# Redesigning a minibinder against a bacterial transglycosylase SLT domain protein

The starting design is a 66-residue helical minibinder that lies against its target, a bacterial transglycosylase SLT domain-containing protein, mainly through helices 1 and 3.

Target sequence: MGLCQFMPGTWDQIAGELDFPANASAFAPELSIEAAAYYMGRLRAQWSAPRPETDRHSLALASYNGGLGNILAAQAKCQGANGYEQIITCLPQVTGAHSRETINYVDHVWRYFKIMLLGD

Starting binder sequence: MSKEKLDELLEALVEAAKEAKKSNSKEEMEEIMREIIKEFFGNVSDENSSILAKFFLPSIVAALAQ

A model of the two together, with the target as the first chain:
């Protein structure tokens, strides 16, 4: 039984709301979780400057969905801002309407995470 | 829940991963992370804490391996 099947309604909501690329989930659940976690680890390492961990993880999530180069370009357009919320305000200047998908992806991941922490 | 509490949880998980990477099995690292999650959020279920530890453990370990 895969991790996503513990809460089918929650999984369906997240999968439907996230415009996942076609690249990660064709394998057994353990392998696709491991591959995604590996890539997230690389992305977290790219955001090495001191910052709160929620900002580091949010920037990694945004990079995972929207492309590391695009989030770096957004950072540059926001004059090297360090926080996720500041950087993401400049993402529309880089990816246009696609920026909404990336922002929603990050929001949905944190919402799921918080729901699991609160026990509902 | 506040960003500050979430920041504190994530920092604790990162520190635990740094310690565990050198000497613990994958299963032991997951157990340590489950205990930290439960310490911060006492009402979290064993099942949910297990899932959360599994999602965060590999990315933290992979980053430290880089």
């Amino acid at each position: 039984m895969g991790l996503c099947q513990f809460m089918p309604g929650t999984w369906d909501q997240i999968a439907g709301e996230l415009d996942f690329p076609a690249n990660a989930s064709a394998f057994a659940p353990e392998l696709s979780i491991e591959a995604a976690a590996y890539y997230m680890g690389r992305l977290r390492a790219q955001w090495s400057a001191p910052r709160p961990e929620t900002d580091r993880h949010s920037l990694a999530l945004a990079s995972y969905n929207g492309g590391l180069g695009n989030i770096l370009a957004a950072q540059a357009k926001c004059q090297g801002a360090n926080g996720y919320e500041q950087i993401i305000t400049c993402l529309p200047q880089v990816t246009g309407a696609h920026s909404r998908e990336t922002i929603n992806y990050v929001d949905h991941v944190w919402r799921y995470f918080k729901i699991m922490l609160l026990g509902d | 829940m506040s960003k500050e509490k979430l920041d504190e949880l994530l920092e604790a998980l990162v520190e635990a991963a740094k310690e565990a990477k050198k000497s613990n099995s994958k299963e032991e690292m997951e157990e340590i992370m489950r205990e930290i999650i439960k310490e911060f959020f006492g009402n979290v279920s064993d099942e949910n804490s297990s899932i959360l530890a599994k999602f965060f453990l590999p990315s933290i370990v992979a980053a430290l391996a880089q």

Helix 1 rests on the target's Glu53, Thr54 and Trp110. Helix 3 runs from the target's Met116 and Phe113 across to Ala37, Tyr38 and Gly41, while the binder's loop residues Phe41 and Val44 cover target Leu117. All structures and outcomes here are computed, and none has been checked by experiment. Each candidate is built on, and compared with, the best design so far, called the incumbent.

## D7V

D7V is far inferior by the score. The binder's Asp7 hydrogen-bonds to the backbone of target Glu53 and Thr54, and to the Thr54 side chain. With valine, no reliable binding pose is predicted, probably because a hydrocarbon side chain cannot supply those bonds.

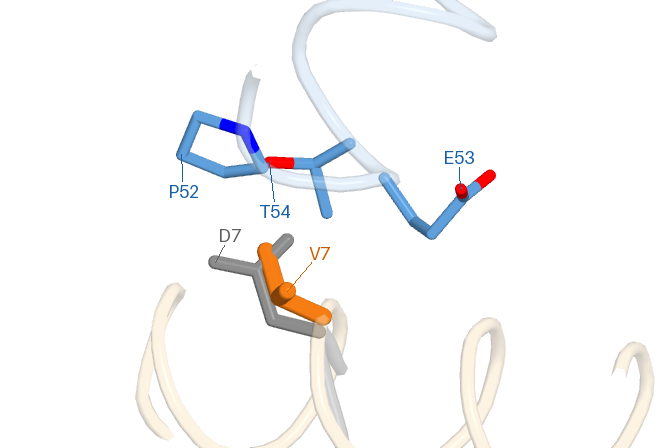
D7V laid onto the earlier pose, with the old side chain gray, the new one orange, and target Pro52, Glu53 and Thr54 blue. The close-ups each come from a single predicted structure, whose polar contacts are dashed; the text goes by what most predictions agree on, which may be fewer bonds.

## F55Y

By the score, F55Y is superior and becomes the incumbent. Phe55, in binder helix 3, only grazes target Leu3, whereas tyrosine brushes Ala37, His57 and Leu61. Binder Lys26 also gains a salt bridge to target Glu34. The added hydroxyl may suit this partly polar spot, though such light contacts leave the reason uncertain.

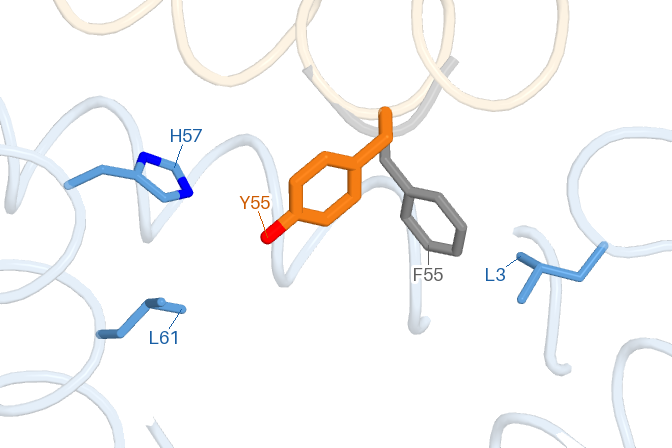
F55Y beside target Leu3, His57 and Leu61.

## A53G

A53G proves far inferior by the score. Binder Ala53 has no lasting contact with the target, yet the glycine version yields no dependable pose. Glycine makes a backbone more flexible, so a plausible cause is a less stable helix 3.

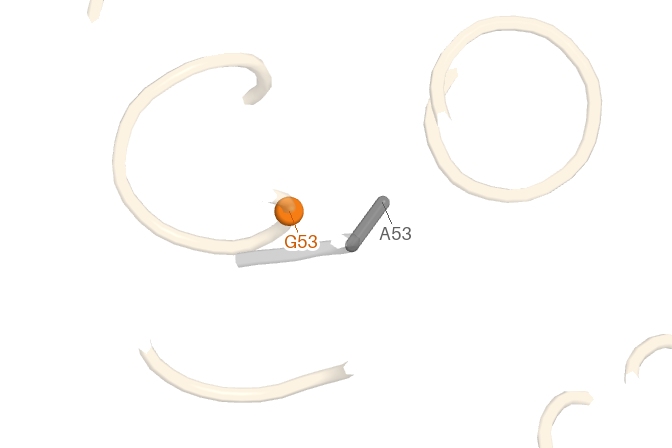
A53G, with no target residue near enough to be drawn.

## Y55Q

The Y55Q candidate is inferior by the score. Glutamine trades the tyrosine's light contacts for a faint one with target Tyr112, and the salt bridge from binder Lys26 disappears. Polarity without the ring seems insufficient here.

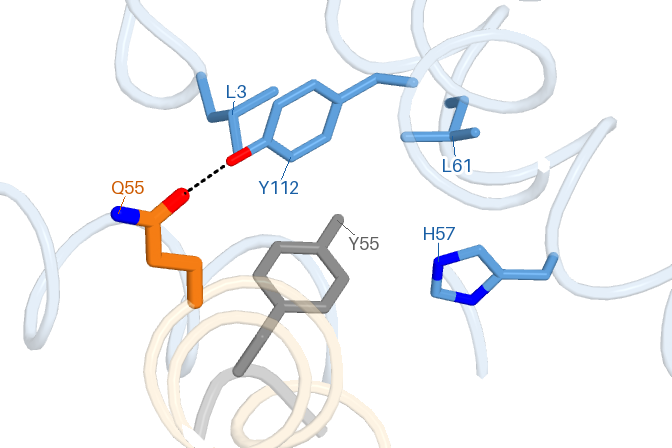
Y55Q with target Leu3, His57, Leu61 and Tyr112.

## F41I

F41I is also inferior by the score. Both side chains reach target Leu117 from the binder's loop. Binder Val14 and Tyr55 pick up target Glu53 and Ile33 respectively, but binder Met1 leaves target Lys114. The broad ring may fill this space better than a branched chain does.

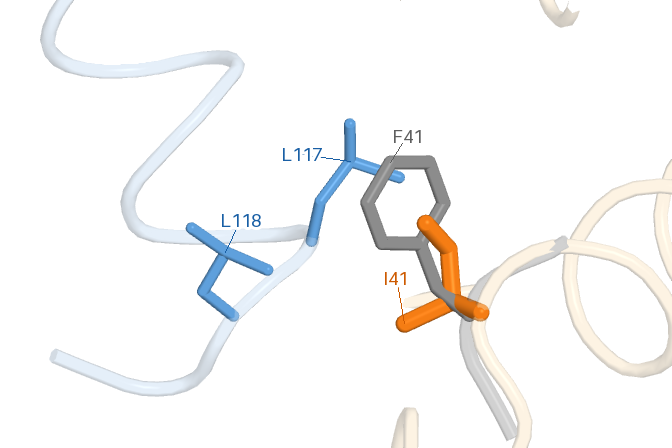
F41I next to target Leu117 and Leu118.

## A63G

With A63G the score is essentially level, so the incumbent stays. Ala63, late in binder helix 3, sits against target Gly41. Glycine only skims Gly41 and Ala45, and binder Leu6 loses target Thr54. The methyl group appears to contribute little.

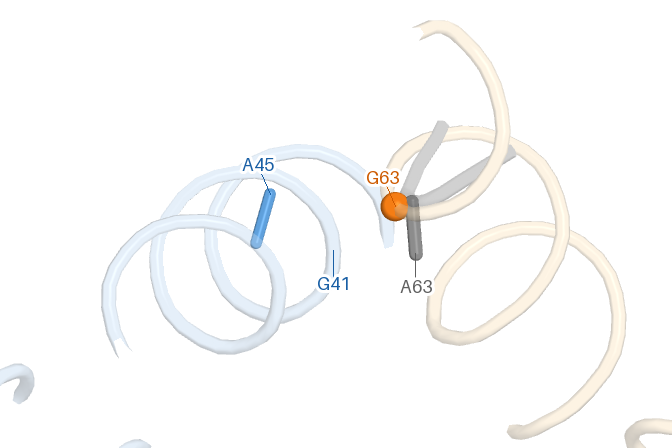
A63G facing target Gly41 and Ala45.

## F41A and I60V

Together, F41A and I60V are inferior by the score. Alanine still meets target Leu117, but binder Met1 again loses target Lys114. In helix 3, valine gives up Ile60's slight touch on target Arg44. Both changes remove hydrophobic bulk, and their effects cannot be separated.

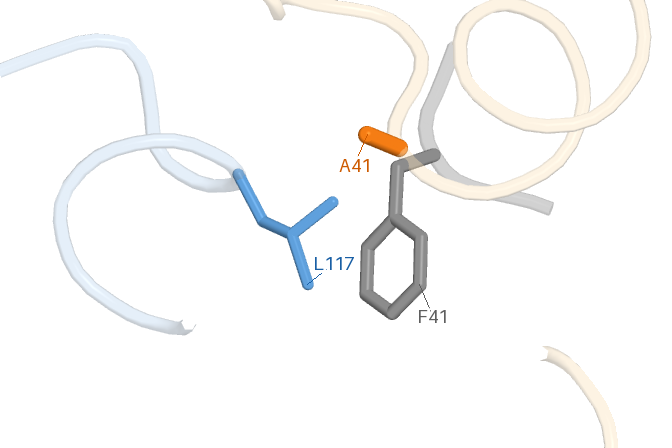
F41A beside target Leu117.

## K3W, D7N and A62S

The combination of K3W, D7N and A62S is superior by the score, and all three are carried forward. In helix 1, Trp3 gives up lysine's hydrogen bond to target Thr54 and salt bridge to Asp55, and lies against Thr54 and Trp110. Asn7 keeps the bonds to the target backbone but drops the one to the Thr54 side chain. In helix 3, Ser62 retains target Tyr38 and loses Gly41.

Nearby, binder Met1 gains target Leu118, and binder Leu6 moves from target Thr54 and Phe113 to Lys114. Added aromatic packing could explain the gain, as could removing a negative charge beside target Glu53, but no change is isolated.

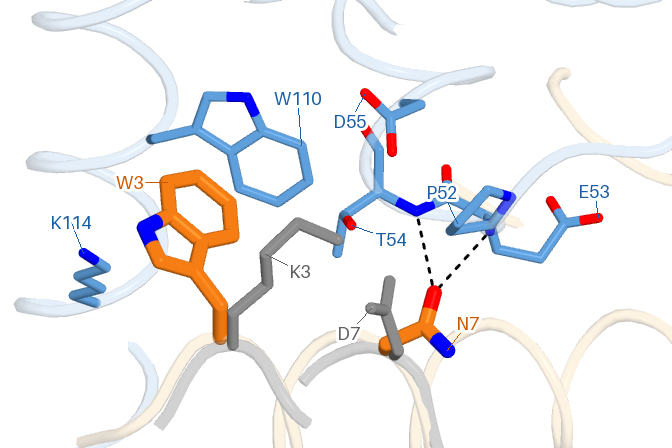
K3W and D7N among target Glu53, Thr54, Asp55 and Trp110.

## N7D and F41M

Pairing N7D with F41M gives a candidate far inferior by the score. Aspartate restores the bond to the side chain of target Thr54, and methionine still reaches Leu117. Binder Met1 loses target Leu118. These contacts hardly explain so large a drop, for which the returning charge or the missing ring could be responsible.

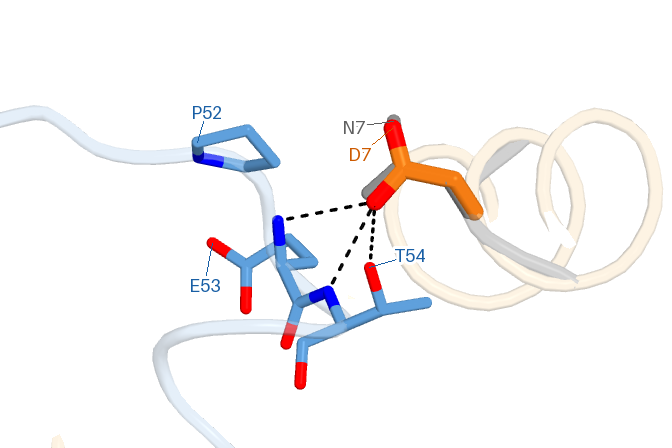
N7D against target Pro52, Glu53 and Thr54.

## E47R

E47R comes out superior by the score and joins the incumbent. Neither glutamate nor arginine at this helix 3 position holds a steady contact with the target, so direct contacts offer no explanation. The charge reversal might act through longer-range electrostatics or the binder's own fold.

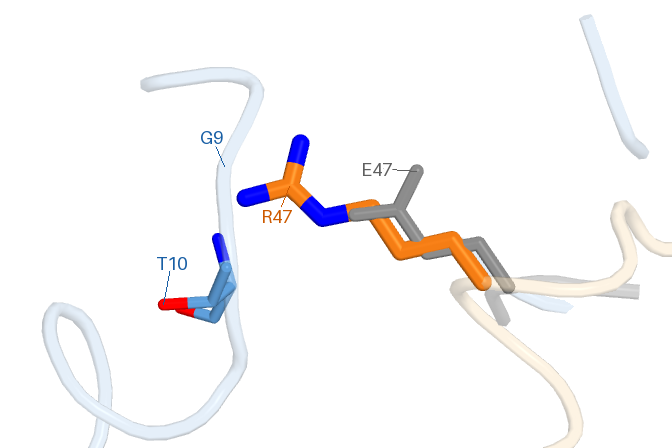
E47R near target Gly9 and Thr10.

## S59F and A63L

By the score, S59F with A63L is far inferior. In the incumbent, binder Ser59 hydrogen-bonds to the backbone of target Ala37 and, through its own backbone, to Arg44. Phenylalanine replaces these bonds with packing on Met40. Ala63 fits against target Gly41, Arg44 and Ala45, while leucine keeps only Arg44. Binder Ser62 also loses target Tyr38, which suggests that the added bulk stops the two helices from lying close together.

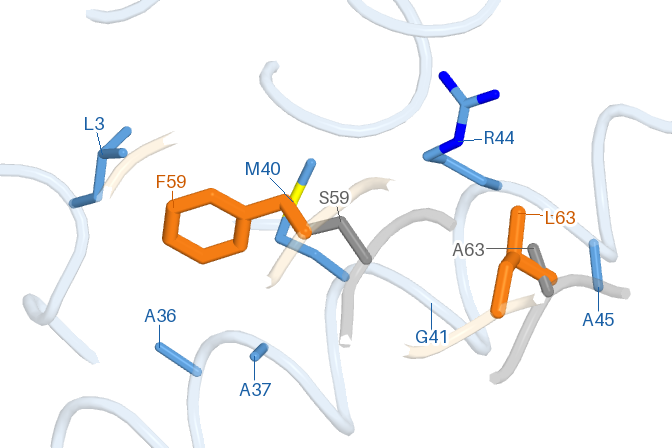
S59F and A63L opposite target Ala37, Met40, Gly41, Arg44 and Ala45.

## V44A, N48Q and Y55F

The candidate carrying V44A, N48Q and Y55F is far inferior by the score, with no trustworthy pose. In the incumbent, binder Val44 covers target Leu117 and Asn48 bonds to the backbone of target Met116. Binder Tyr55 by now rests against target Ala37, His57 and Phe113 and hydrogen-bonds to His57. Shrinking the first, lengthening the second and removing the third's hydroxyl could each contribute.

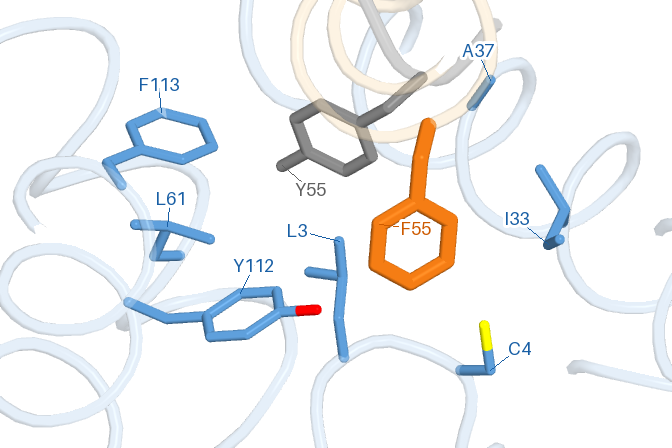
Y55F with target Ile33, Ala37, Leu61 and Phe113.

## Y55F

On its own, Y55F is inferior by the score. Phenylalanine keeps target Ala37 but loses Phe113 and His57, including the hydrogen bond. Binder Ser59 also loses its bonds to target Ala37, so the hydroxyl seems to help seat this stretch of helix 3. The drop is smaller than in the previous candidate, implying that V44A, N48Q or both added to that loss.

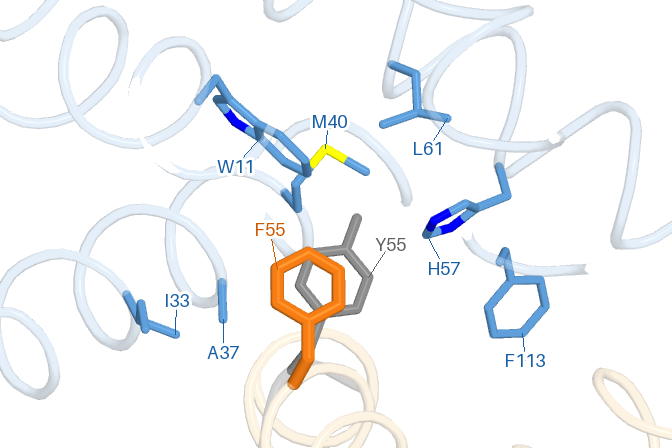
Y55F near target Ala37, Met40, His57 and Phe113.

## Y55Q in the updated binder

Y55Q again turns out inferior by the score. Glutamine merely grazes target Ile33 and Ala37 and makes no bond to His57. Binder Ser59 gains target Met40 but loses hydrogen bonds to Ala37 and Arg44. Taken with Y55F, this suggests that the site favors ring and hydroxyl together.

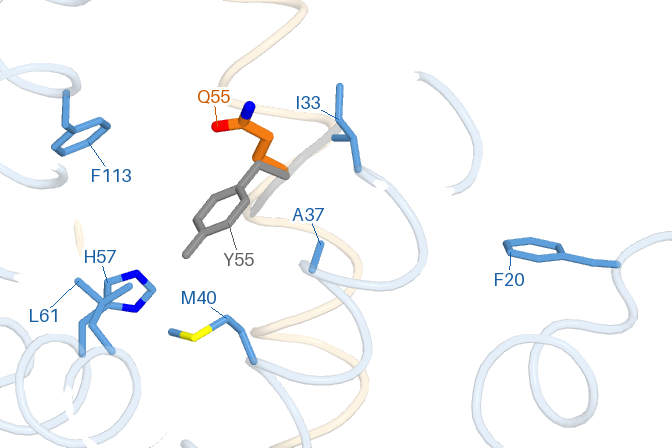
Y55Q near target Ile33, Ala37, His57 and Phe113.

## F41D, V44A and A63L

Combining F41D, V44A and A63L is far inferior by the score, and no convincing pose emerges. The two loop changes put a charge and a smaller side chain where hydrophobic residues covered target Leu117. Leucine adds bulk opposite target Gly41, Arg44 and Ala45. Any of these might disrupt the fit.

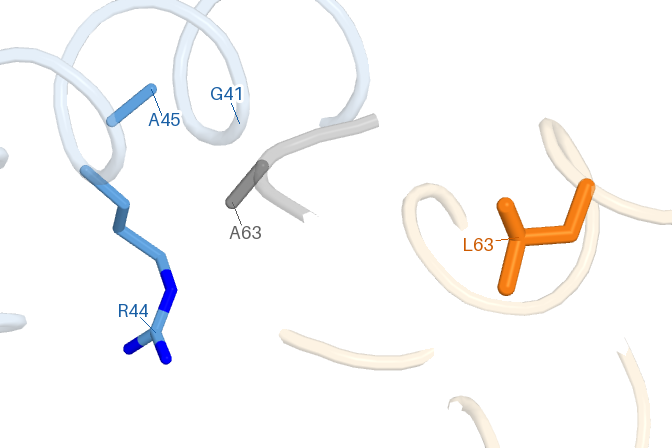
A63L laid onto the earlier pose, by target Gly41, Arg44 and Ala45.

## F41V and F56N

F41V plus F56N is far inferior by the score. Valine still contacts target Leu117, but in helix 3 asparagine abandons Phe56's packing on target Phe113 and only brushes Ala37. The binder shifts, bringing its Leu6 and Leu57 onto Phe113 and pulling its Met1 off target Lys114 and Leu118. Losing two aromatic rings probably undermines the hydrophobic center of the interface.

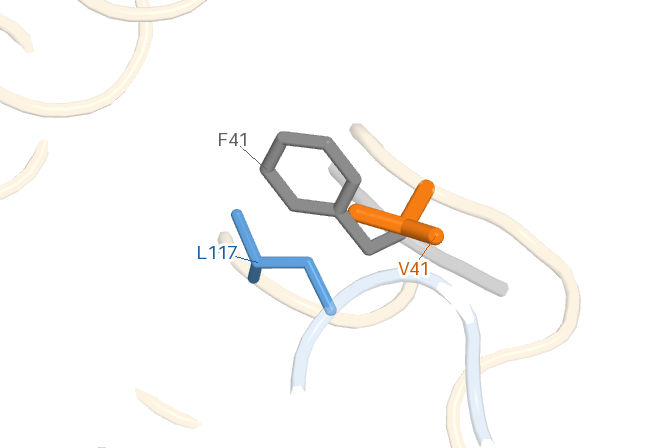
F41V beside target Leu117.

## N7Q and L9F

The helix 1 pair N7Q and L9F is far inferior by the score. Gln7 keeps the bonds to the target backbone, adds one to the Thr54 side chain and leans on Pro52 and Glu53. Phe9 meets target Leu117 just as leucine does, and binder Tyr55 gains target Met40. The contacts do not account for the loss, although larger side chains may strain the fit.

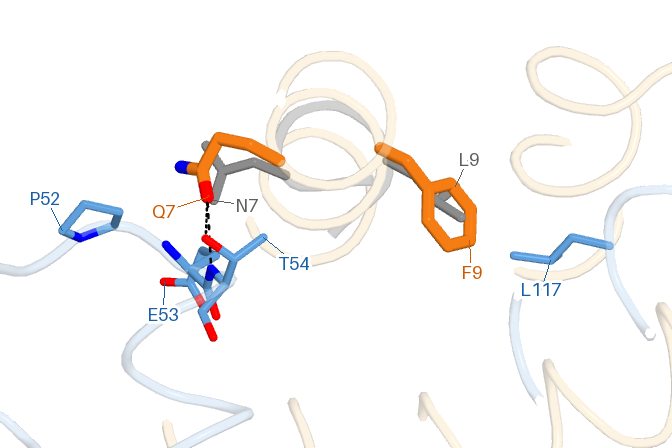
N7Q and L9F with target Pro52, Glu53, Thr54 and Leu117.

## L6M and P58I

L6M together with P58I is superior by the score, and both enter the incumbent. In helix 1, Leu6 touches target Trp110 and Lys114, whereas the more flexible methionine spans Thr54, Trp110 and Leu117. In helix 3, Pro58 meets only target Ala37, while isoleucine also covers Glu34 and Tyr38.

Binder Met1 and Leu9 lose target Leu117, and binder Ser59 trades a backbone bond with target Ala37 for packing. Broader coverage or a more regular helix without proline may outweigh those losses, but neither change can be credited alone.

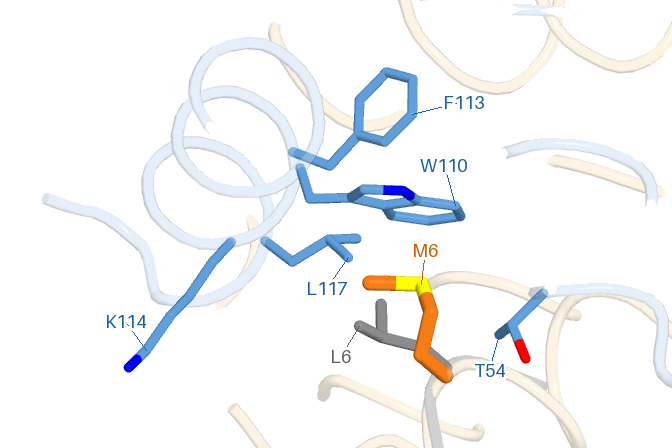
L6M among target Thr54, Trp110, Phe113, Lys114 and Leu117.

## N7D and A17G

By the score, N7D with A17G is inferior. Aspartate once more adds a bond to the side chain of target Thr54, while binder position 17 has no stable target contact before or after. Glycine may loosen helix 1, or the charge may sit poorly beside target Glu53.

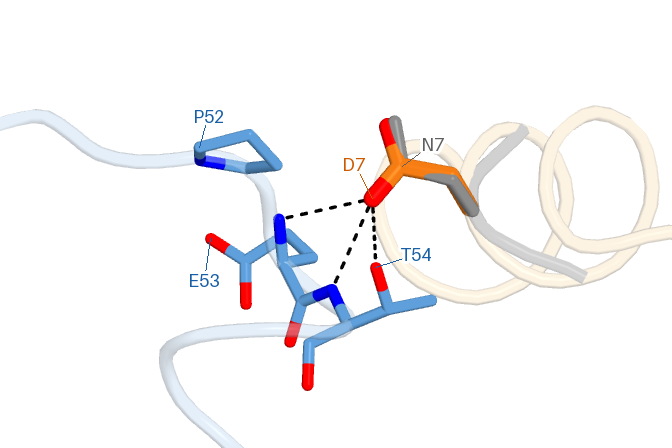
N7D alongside target Pro52, Glu53 and Thr54.

## The resulting design

The best design overall carries K3W, L6M, D7N, E47R, F55Y, P58I and A62S. It is far superior to the start by the score, and its interface is predicted with confidence.

Final binder sequence: MSWEKMNELLEALVEAAKEAKKSNSKEEMEEIMREIIKEFFGNVSDRNSSILAKYFLISIVSALAQ

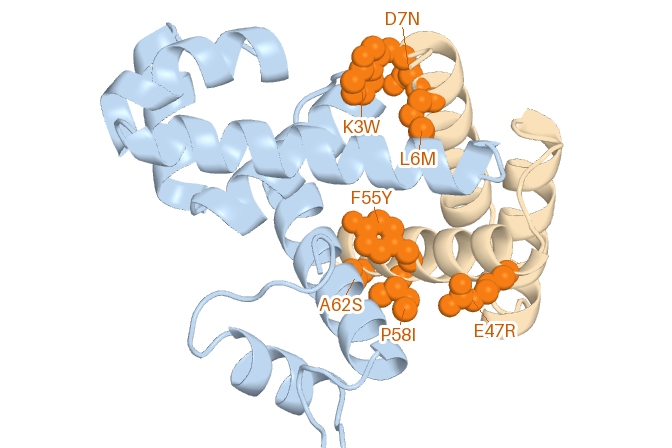
The final complex, with the target pale blue, the binder pale orange and the side chains that differ from the start as orange spheres.

## What this target wants from a binder

The predictions favor hydrophobic cover over the target's Trp110, Phe113, Met116 and Leu117. The binder supplies it with Trp3, Met6 and Leu10 in helix 1, Phe41 and Val44 in the loop, and Ile51, Leu52 and Phe56 in helix 3. Every candidate that replaces Phe41 fares worse, although only isoleucine is tested alone.

The favored polar contacts are precisely placed. Binder position 7 needs a side chain that can bond to the backbone of target Glu53 and Thr54, with asparagine in the best design. Binder Asn48 bonds to the backbone of target Met116. Position 55 prefers tyrosine, which offers both ring packing and a bond to target His57.

Along the target helix from Glu34 to Ala45, the best model uses isoleucine at binder position 58 and small residues at 59, 62 and 63. Arginine is preferred to glutamate at 47, despite making no steady contact.

The predictions argue against valine at binder position 7, glycine at 53 and, with less certainty about the individual changes, bulky residues at 59 and 63. They also caution against judging by hydrogen bonds alone, since several candidates gain one to target Thr54 and still fall behind.